Nanobody changes at a helical site on AlkB

An aspartate projects from a helix of the target, the alkylated DNA repair dioxygenase AlkB, and offers a negative charge right beside a patch of leucines. A nanobody (VHH) is modelled against this helix and its surroundings. All structures and binding effects described here come from calculation, not experiment.

Target sequence: MTERFVSRHDEPLTSNDLEICQRALDGILARLKVGKDTEEAQRAAAIIIELYRQGVHQDKQLVELAAVARGVGNPD

Starting nanobody: QVQLVESGGGLVQPGGRLRLSCAASGFTSDRYIVQWYRQSPGTERELVAAIAVIYGIADYGDSVKGRFTISRDNAKTTVYLEMNSLKPEDTATYYCSASQNGVEYWGRGTQVTVSS

Computed backbone of the complex, before any changes:
Amino acid sequence: MTERFVSRHDEPLTSNDLEICQRALDGILARLKVGKDTEEAQRAAAIIIELYRQGVHQDKQLVELAAVARGVGNPD
Amino acid sequence: QVQLVESGGGLVQPGGRLRLSCAASGFTSDRYIVQWYRQSPGTERELVAAIAVIYGIADYGDSVKGRFTISRDNAKTTVYLEMNSLKPEDTATYYCSASQNGVEYWGRGTQVTVSS
């Protein structure tokens, strides 16, 4: 039973995982018209990584869900 | 041609620190992901840390989180693994690998030995 409770930090994201997150971050930053070296980009990256760890593994879904999460704070 | 060259390995006492470098050349853009793996004899290779070079976003294995930091230089051609509070169980050959467009490249490895 307990072996199903794996910490989010027990399994580092692989290159395949980060490629998907990278594409999603490309998409959300383009939508927000925000540069990659900004606090906005850092917040978007954190949201995308967290969504990825929660099981959202398609870049288009990551972009849409991250846009919704960002929209709560500052809609475009 | 893509090349990855690791350096910075060596012998260090427990509690010590080392900085590994992975010099990447031959990539056509900064859109690549670098991973550090380690392996000691008789064990499976362990993914230690990874970074998406263009954005600087990184992740770590639980065994090294809080002690190791992966980063890259401003030109995004060298990736570093800063290793602090080293323990004997960190002893391994450390390999960098890089991935771009689903193609994976590997360095030859550098030895880290933590011993009193």
């Amino acid at each position: 039973m307990t072996e199903r409770f794996v910490s989010r930090h027990d399994e580092p994201l692989t290159s395949n995982d980060l490629e998907i997150c990278q594409r999603a971050l490309d998409g959300i930053l383009a939508r927000l018209k925000v540069g990659k070296d900004t606090e906005e980009a850092q917040r978007a990256a954190a949201i995308i990584i967290e969504l990825y760890r929660q099981g959202v593994h398609q870049d288009k879904q990551l972009v849409e869900l991250a846009a919704v999460a960002r929209g709560v704070g500052n809609p475009d | 041609q893509v090349q990855l060259v690791e350096s910075g390995g060596g012998l260090v006492q427990p509690g010590g620190r080392l900085r590994l470098s992975c010099a990447a050349s031959g990539f056509t853009s900064d859109r690549y992901i670098v991973q550090w793996y380690r392996q000691s004899p008789g064990t499976e290779r362990e993914l230690v840390a990874a970074i998406a070079v263009i954005y600087g976003i990184a992740d770590y294995g639980d065994s090294v989180k809080g002690r190791f930091t992966i980063s890259r230089d401003n030109a995004k051609t060298t990736v570093y693994l800063e290793m602090n509070s080293l323990k004997p169980e960190d002893t391994a050959t450390y390999y960098c690998s890089a991935s771009q467009n689903g193609v994976e490249y590997w360095g030859r490895g550098t030895q880290v030995t933590v011993s009193s």

Residues are numbered sequentially along each chain, not by an antibody scheme. In the starting model, the aspartate, target D26, forms a salt bridge with binder R31 in CDR1 and a hydrogen bond with binder Y55 in CDR2. The tyrosine also rests against target Q22, L25, L29 and K36. Binder I33 covers target S15, L18 and E19, while binder D59 pairs with target R53 and hydrogen-bonds to the backbone of target L13. Each mutant is made from, and compared with, the current lead, which is initially the starting nanobody.

The mutant combining Y55T, D59E and S99Q underperforms in silico by a wide margin. It yields no reliable model of the complex. Threonine probably cannot cover the leucines under the tyrosine ring, and the longer glutamate may misplace the charge facing target R53, but neither effect is separated from that of enlarging binder position 99.

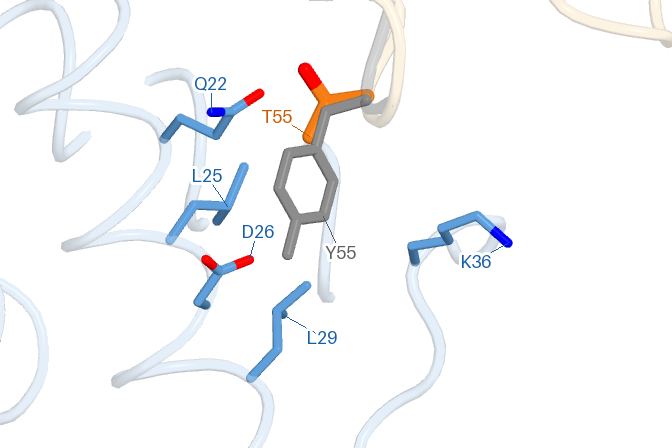
Y55T is overlaid on the earlier pose, with the old side chain in gray, the new one in orange and target Q22, L25, D26, L29 and K36 in blue. Each close-up shows one of several predicted models, with close polar atoms joined by dashes; the text goes by what most predictions agree on, which may be fewer bonds.

For A50M, the predicted effect is negative. The CDR2 alanine only grazes target L13 and L18, and with methionine the binder cannot be placed with confidence. A long side chain may fit poorly in this space.

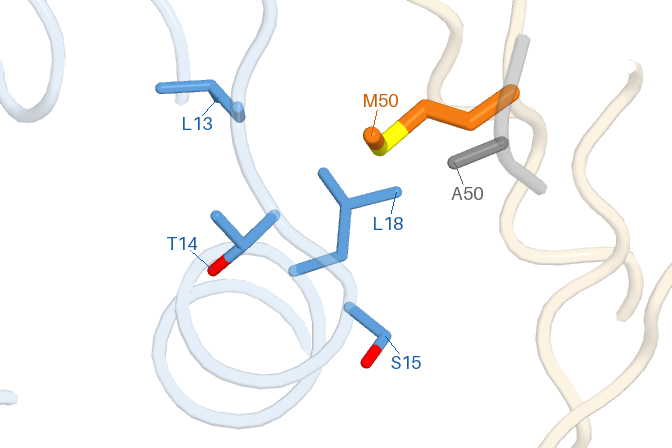
A50M is shown with target L13, T14, S15 and L18.

D59P underperforms in silico. The salt bridge to target R53 and the hydrogen bond to the L13 backbone give way to a faint contact with target I49. Proline can form neither interaction and also restricts the binder backbone, either of which could explain the decline.

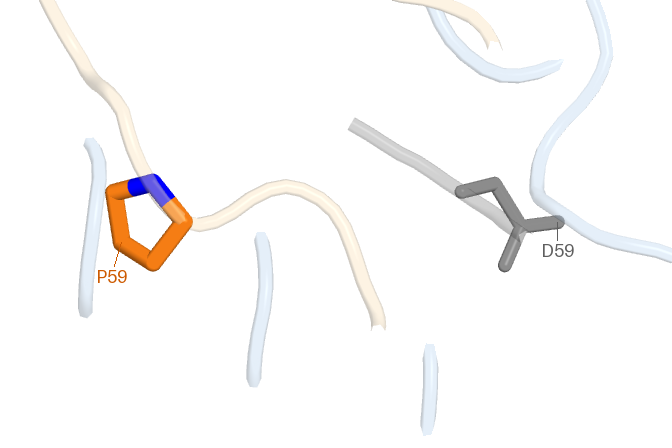
D59P is shown with the old binder overlaid on the new pose and no target residue near enough to draw.

Together, Q100R and N101G have a positive predicted effect, and this mutant becomes the current lead. Both original CDR3 residues lightly touch target E19. R100 does no more than that, but G101 makes a backbone hydrogen bond to it, and binder I33 gains contact with target Q22. Glycine may let the loop approach, while arginine may complement the nearby negative charge.

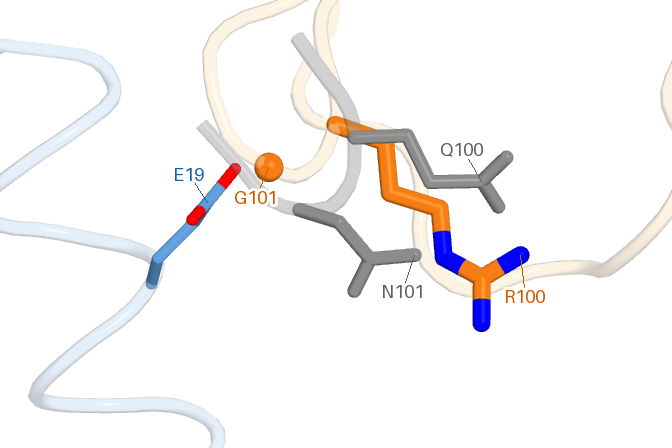
N101G and Q100R are shown with target E19.

S99A is neutral in silico and is not retained. Alanine brushes target S15 and E19 just as serine does, and binder Q35 gains contact with S15. The serine hydroxyl appears dispensable.

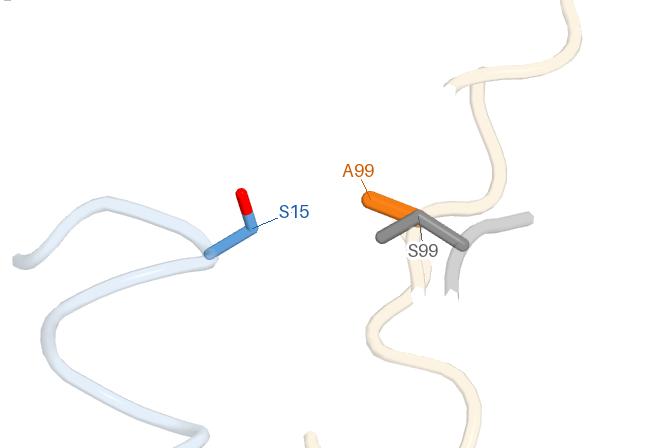
S99A is shown beside target S15.

With S99I and R100G, the predicted effect is strongly negative. Isoleucine presses against target S15, but binder position 100 loses touch with the target, G101 loses its hydrogen bond to E19, and I33 leaves Q22. Added bulk or a second consecutive glycine could be displacing CDR3.

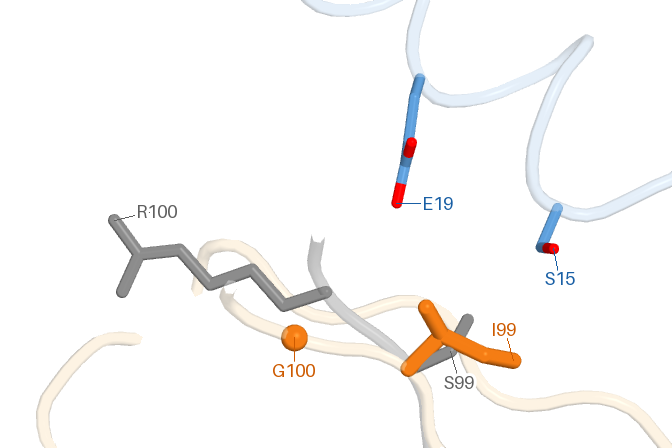
S99I and R100G are shown with target S15 and E19.

A50I performs about as well as the current lead in silico and is not carried forward. Isoleucine sits against target T14, S15 and L18, where alanine makes little contact. The extra packing brings no evident gain, but it suggests that the difficulty with methionine involves shape or reach more than volume.

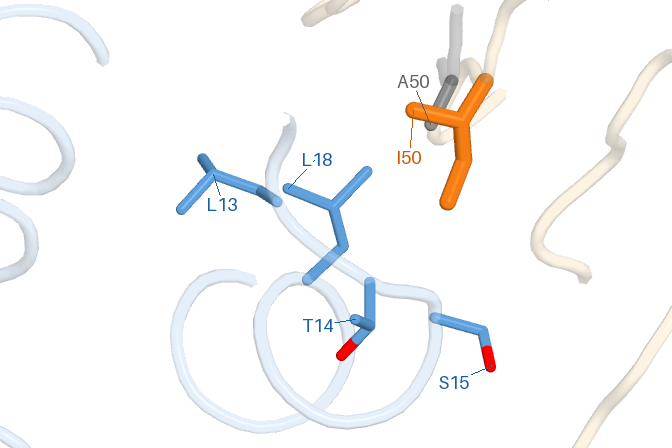
A50I is shown with target L13, T14, S15 and L18.

The mutant carrying A50Y, S99A and R100H underperforms severely in silico. The replaced residues make only light contacts, and the new complex is too uncertain to interpret. Since S99A alone is neutral, suspicion falls on crowding by tyrosine near target L13 and L18, or on the reduced positive charge near E19.

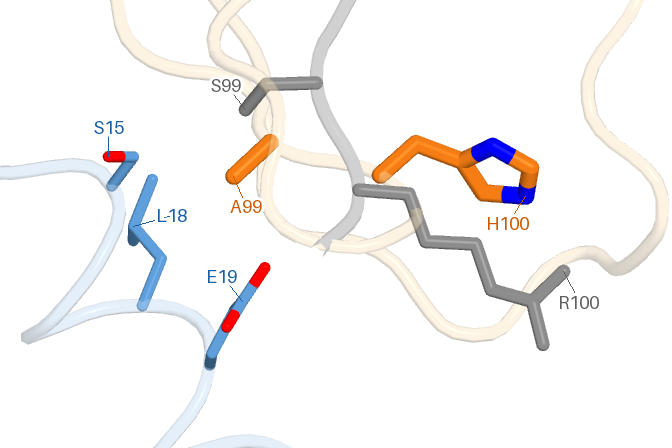
S99A and R100H are shown with target S15, L18 and E19.

Combining A50Q, Y55F and D59W has a large negative predicted effect. No dependable binding orientation emerges. Phenylalanine lacks the hydroxyl that bonds to target D26, tryptophan cannot form the salt bridge with target R53, and glutamine adds length at position 50. Any of these could contribute.

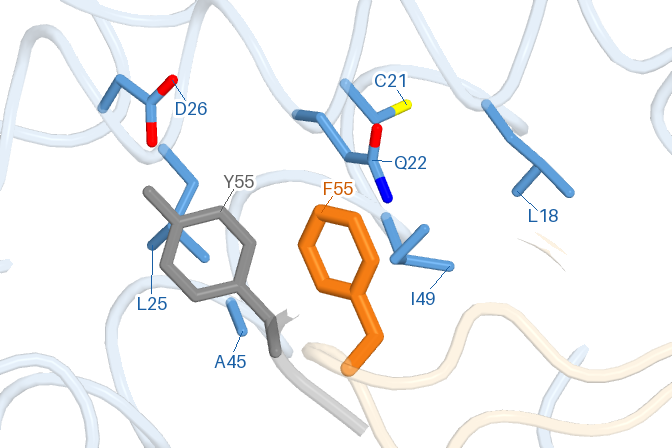
Y55F is shown with target residues including Q22, L25, D26, A45 and I49.

The mutant with S29T, I54F and S99A outperforms the current lead in silico and replaces it. Binder position 29 has no stable target contact before or after, and position 99 keeps its light ones. Whereas I54 meets target Q22 and K36, F54 meets only K36, perhaps laying its ring along the lysine's hydrocarbon stem. Binder Q35 and L47 gain contact with target S15 and T14, respectively, while binder I33 and A52 leave Q22. This suggests a small shift across the interface, for which no single change can be credited.

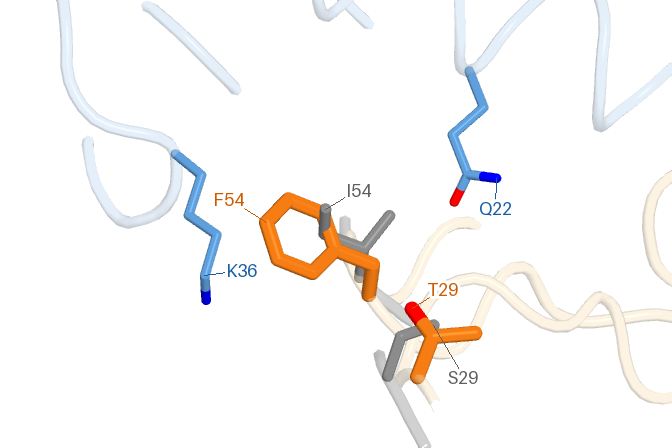
I54F and S29T are shown with target Q22 and K36.

For I57L, the predicted effect is negligible, and isoleucine stays. Leucine preserves the contacts with target A45 and I49 and adds L18. This nonpolar patch seems to accept either isomer.

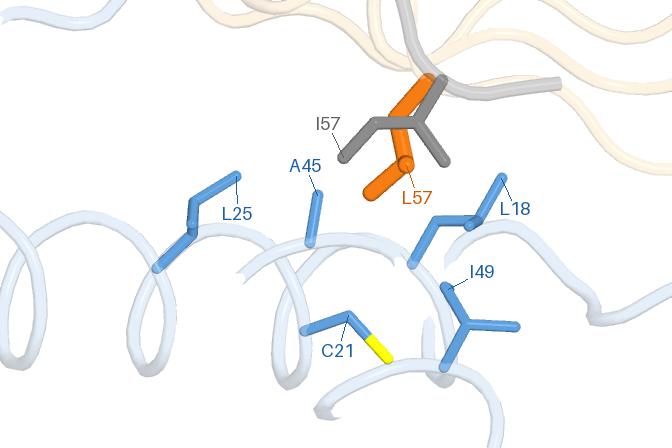
I57L is shown with target L18, C21, L25, A45 and I49.

A99L underperforms sharply in silico. Leucine makes fuller contact with target S15 and E19 than alanine does, but binder G101 loses its hydrogen bond to E19 and binder I57 separates from target A45 and I49. The larger side chain probably acts as a wedge, gaining local contact at the expense of the wider interface.

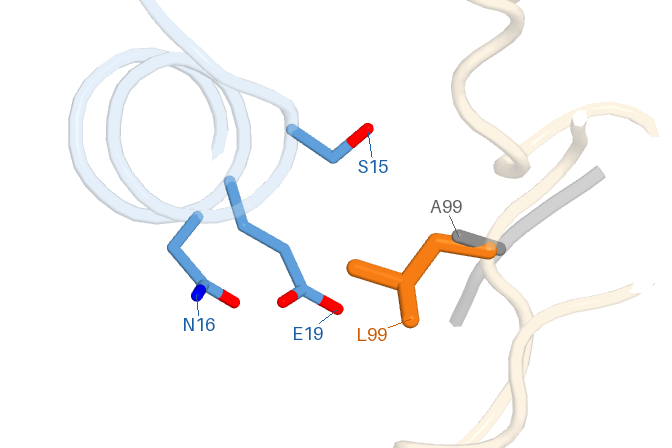
A99L is shown with target S15, N16 and E19.

When F54S, Y55S and R100Q are combined, the predicted effect is strongly negative. The model finds no trustworthy placement for the binder. The serines remove the aromatic surface that covers target L25, L29 and K36, a plausible cause, although the charge near target E19 disappears at the same time.

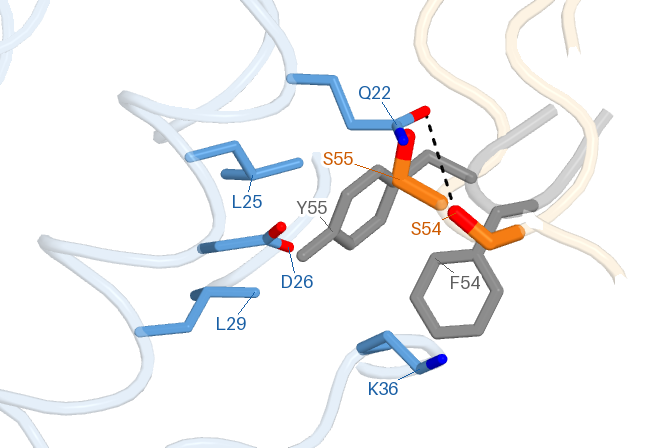
Y55S and F54S are shown with target Q22, L25, D26, L29 and K36.

Q35S outperforms the current lead in silico and is carried forward. Glutamine lies against target S15 and hydrogen-bonds to its backbone, whereas serine hardly reaches it. Binder D59 meanwhile shifts its packing from target P12 to L13. The contacts do not readily explain the gain, though a shorter side chain may ease crowding.

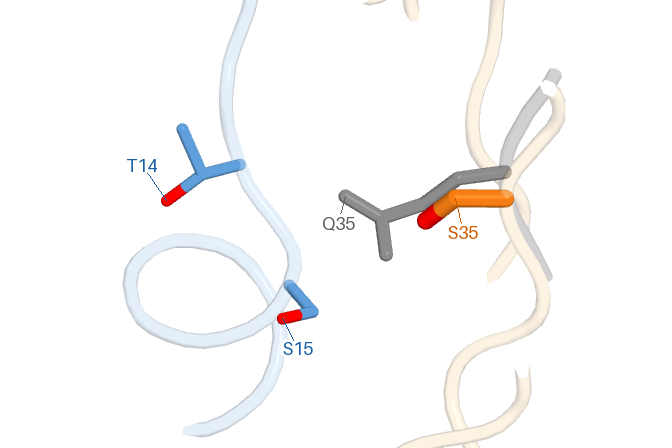
Q35S is shown with target T14 and S15.

The predicted effect of D59F is large and negative. The aspartate's bonds to target R53 and the L13 backbone are unavailable to phenylalanine, and no credible complex is obtained. Together with D59P, this single change suggests that the position needs a compact acidic side chain.

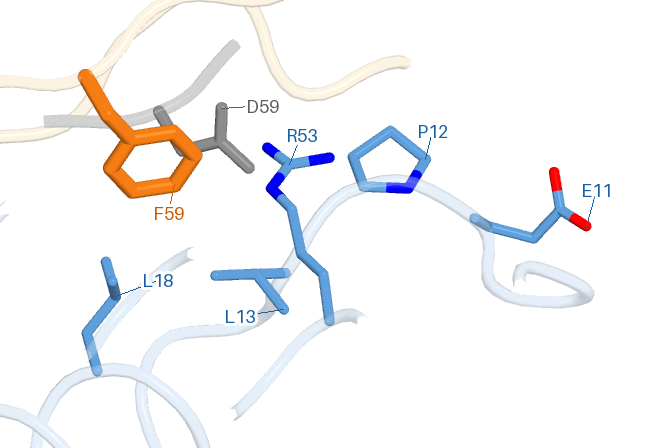
D59F is shown with target E11, P12, L13, L18 and R53.

The mutant bearing I33T, F54L and G101A greatly underperforms in silico. Threonine keeps the contacts with target S15 and L18 but loses E19, and binder R31 loses its backbone hydrogen bond to target Q22. L54 still meets target K36, and A101 still bonds to E19. Poorer nonpolar coverage of the helix may matter, but the changes cannot be judged separately.

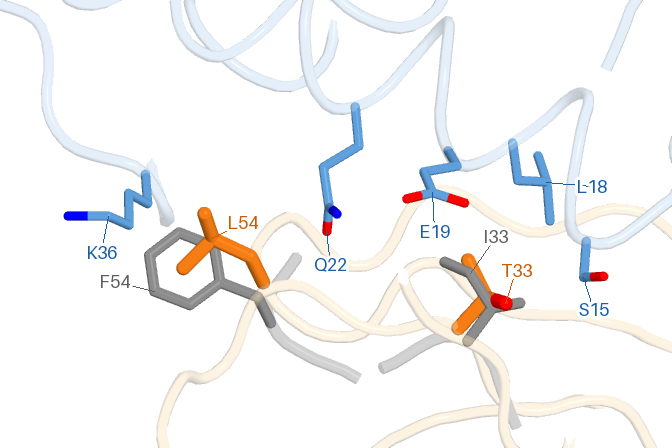
I33T and F54L are shown with target S15, L18, E19, Q22 and K36.

For F54Y, R100K and E104K together, the predicted effect is negative. Position 54 remains against target K36, and positions 100 and 104 still skim target E19 and S15. Elsewhere, binder D59 shifts its packing from target L13 to P12, R31 gains packing against Q22, and D62 gains a backbone hydrogen bond with target D10. These differences offer no clear explanation.

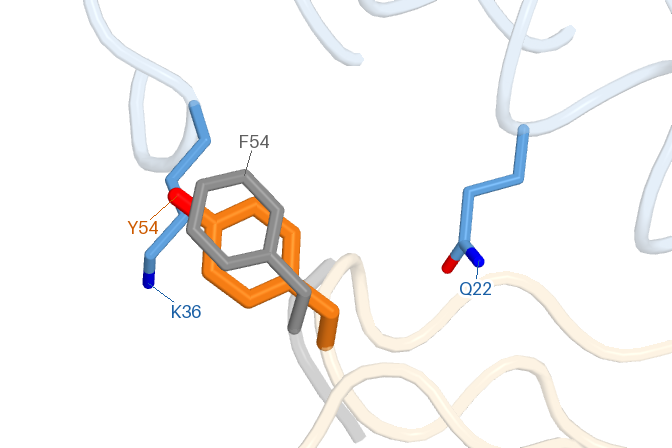
F54Y is shown with target Q22 and K36.

Pairing R31M with Y55E gives a mutant that underperforms heavily in silico. Its position on the target is unresolved. Methionine cannot keep the salt bridge to target D26, and glutamate would put a like charge beside that aspartate while uncovering the leucines, so both changes are plausible causes.

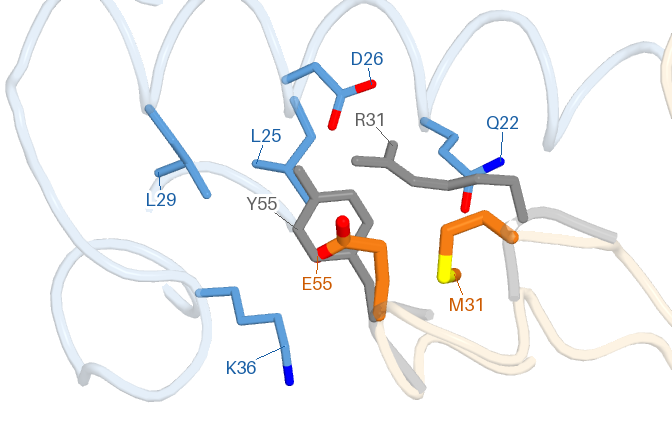
Y55E and R31M are overlaid on the earlier pose with target Q22, L25, D26, L29 and K36.

R31H, S35A and G101D jointly have a negative predicted effect. Histidine touches target Q22 and hydrogen-bonds to D26, replacing the arginine's salt bridge. A35 remains in light contact with target S15, and D101 keeps the backbone bond to target E19 but brings a negative charge near it. Poorer charge matching along the acidic helix is a reasonable inference.

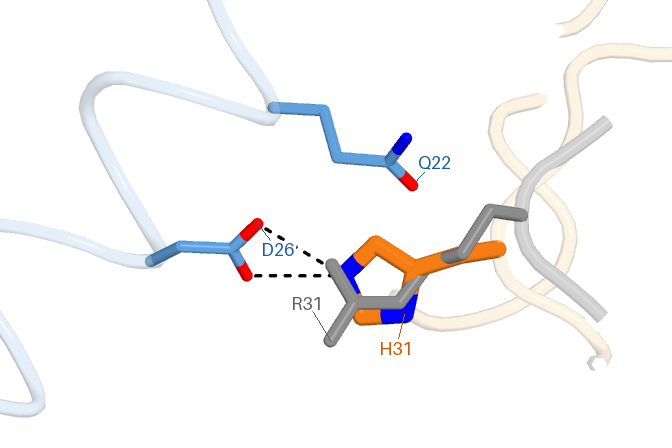
R31H is shown with target Q22 and D26.

The best design overall is the lead established by Q35S, which far outperforms the starting nanobody in silico. It carries S29T, Q35S, I54F, S99A, Q100R and N101G.

Final nanobody: QVQLVESGGGLVQPGGRLRLSCAASGFTTDRYIVSWYRQSPGTERELVAAIAVFYGIADYGDSVKGRFTISRDNAKTTVYLEMNSLKPEDTATYYCSAARGGVEYWGRGTQVTVSS

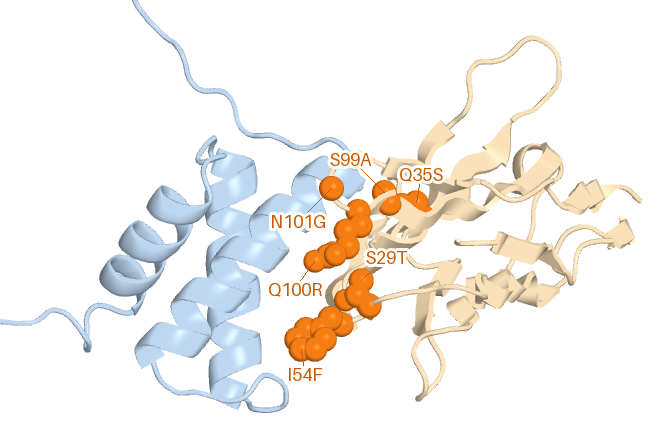
The whole final complex is shown with the target in pale blue, the binder in pale orange and the side chains that differ from the start as orange spheres.

Against this target, the predictions favor a binder that matches the charges of the site and covers the nonpolar surface between them. Aspartate at binder position 59, facing target R53 and the L13 backbone, has the most direct support from single changes. Around target D26, the models favor arginine at 31 for the salt bridge and tyrosine at 55 for its hydrogen bonds and its ring over L25 and L29, although both are changed only in combination. Nonpolar binder residues supply further packing, with I33 against target L18 and its neighbors, L47 against P12 and T14, and F54 against K36. The CDR3 backbone at position 101 bonds to target E19, with arginine and glycine the preferred pair at 100 and 101.

Near target S15, the predictions favor small side chains: serine at binder position 35, and alanine or serine at 99. Position 50 accepts alanine or isoleucine, and position 57 isoleucine or leucine. The models argue against bulk at 99, long side chains at 50, loss of the aspartate at 59 and, more tentatively, acidic side chains facing target E19 or D26. Added contact alone does not raise predicted affinity here, and it is best avoided where it displaces interactions already in place.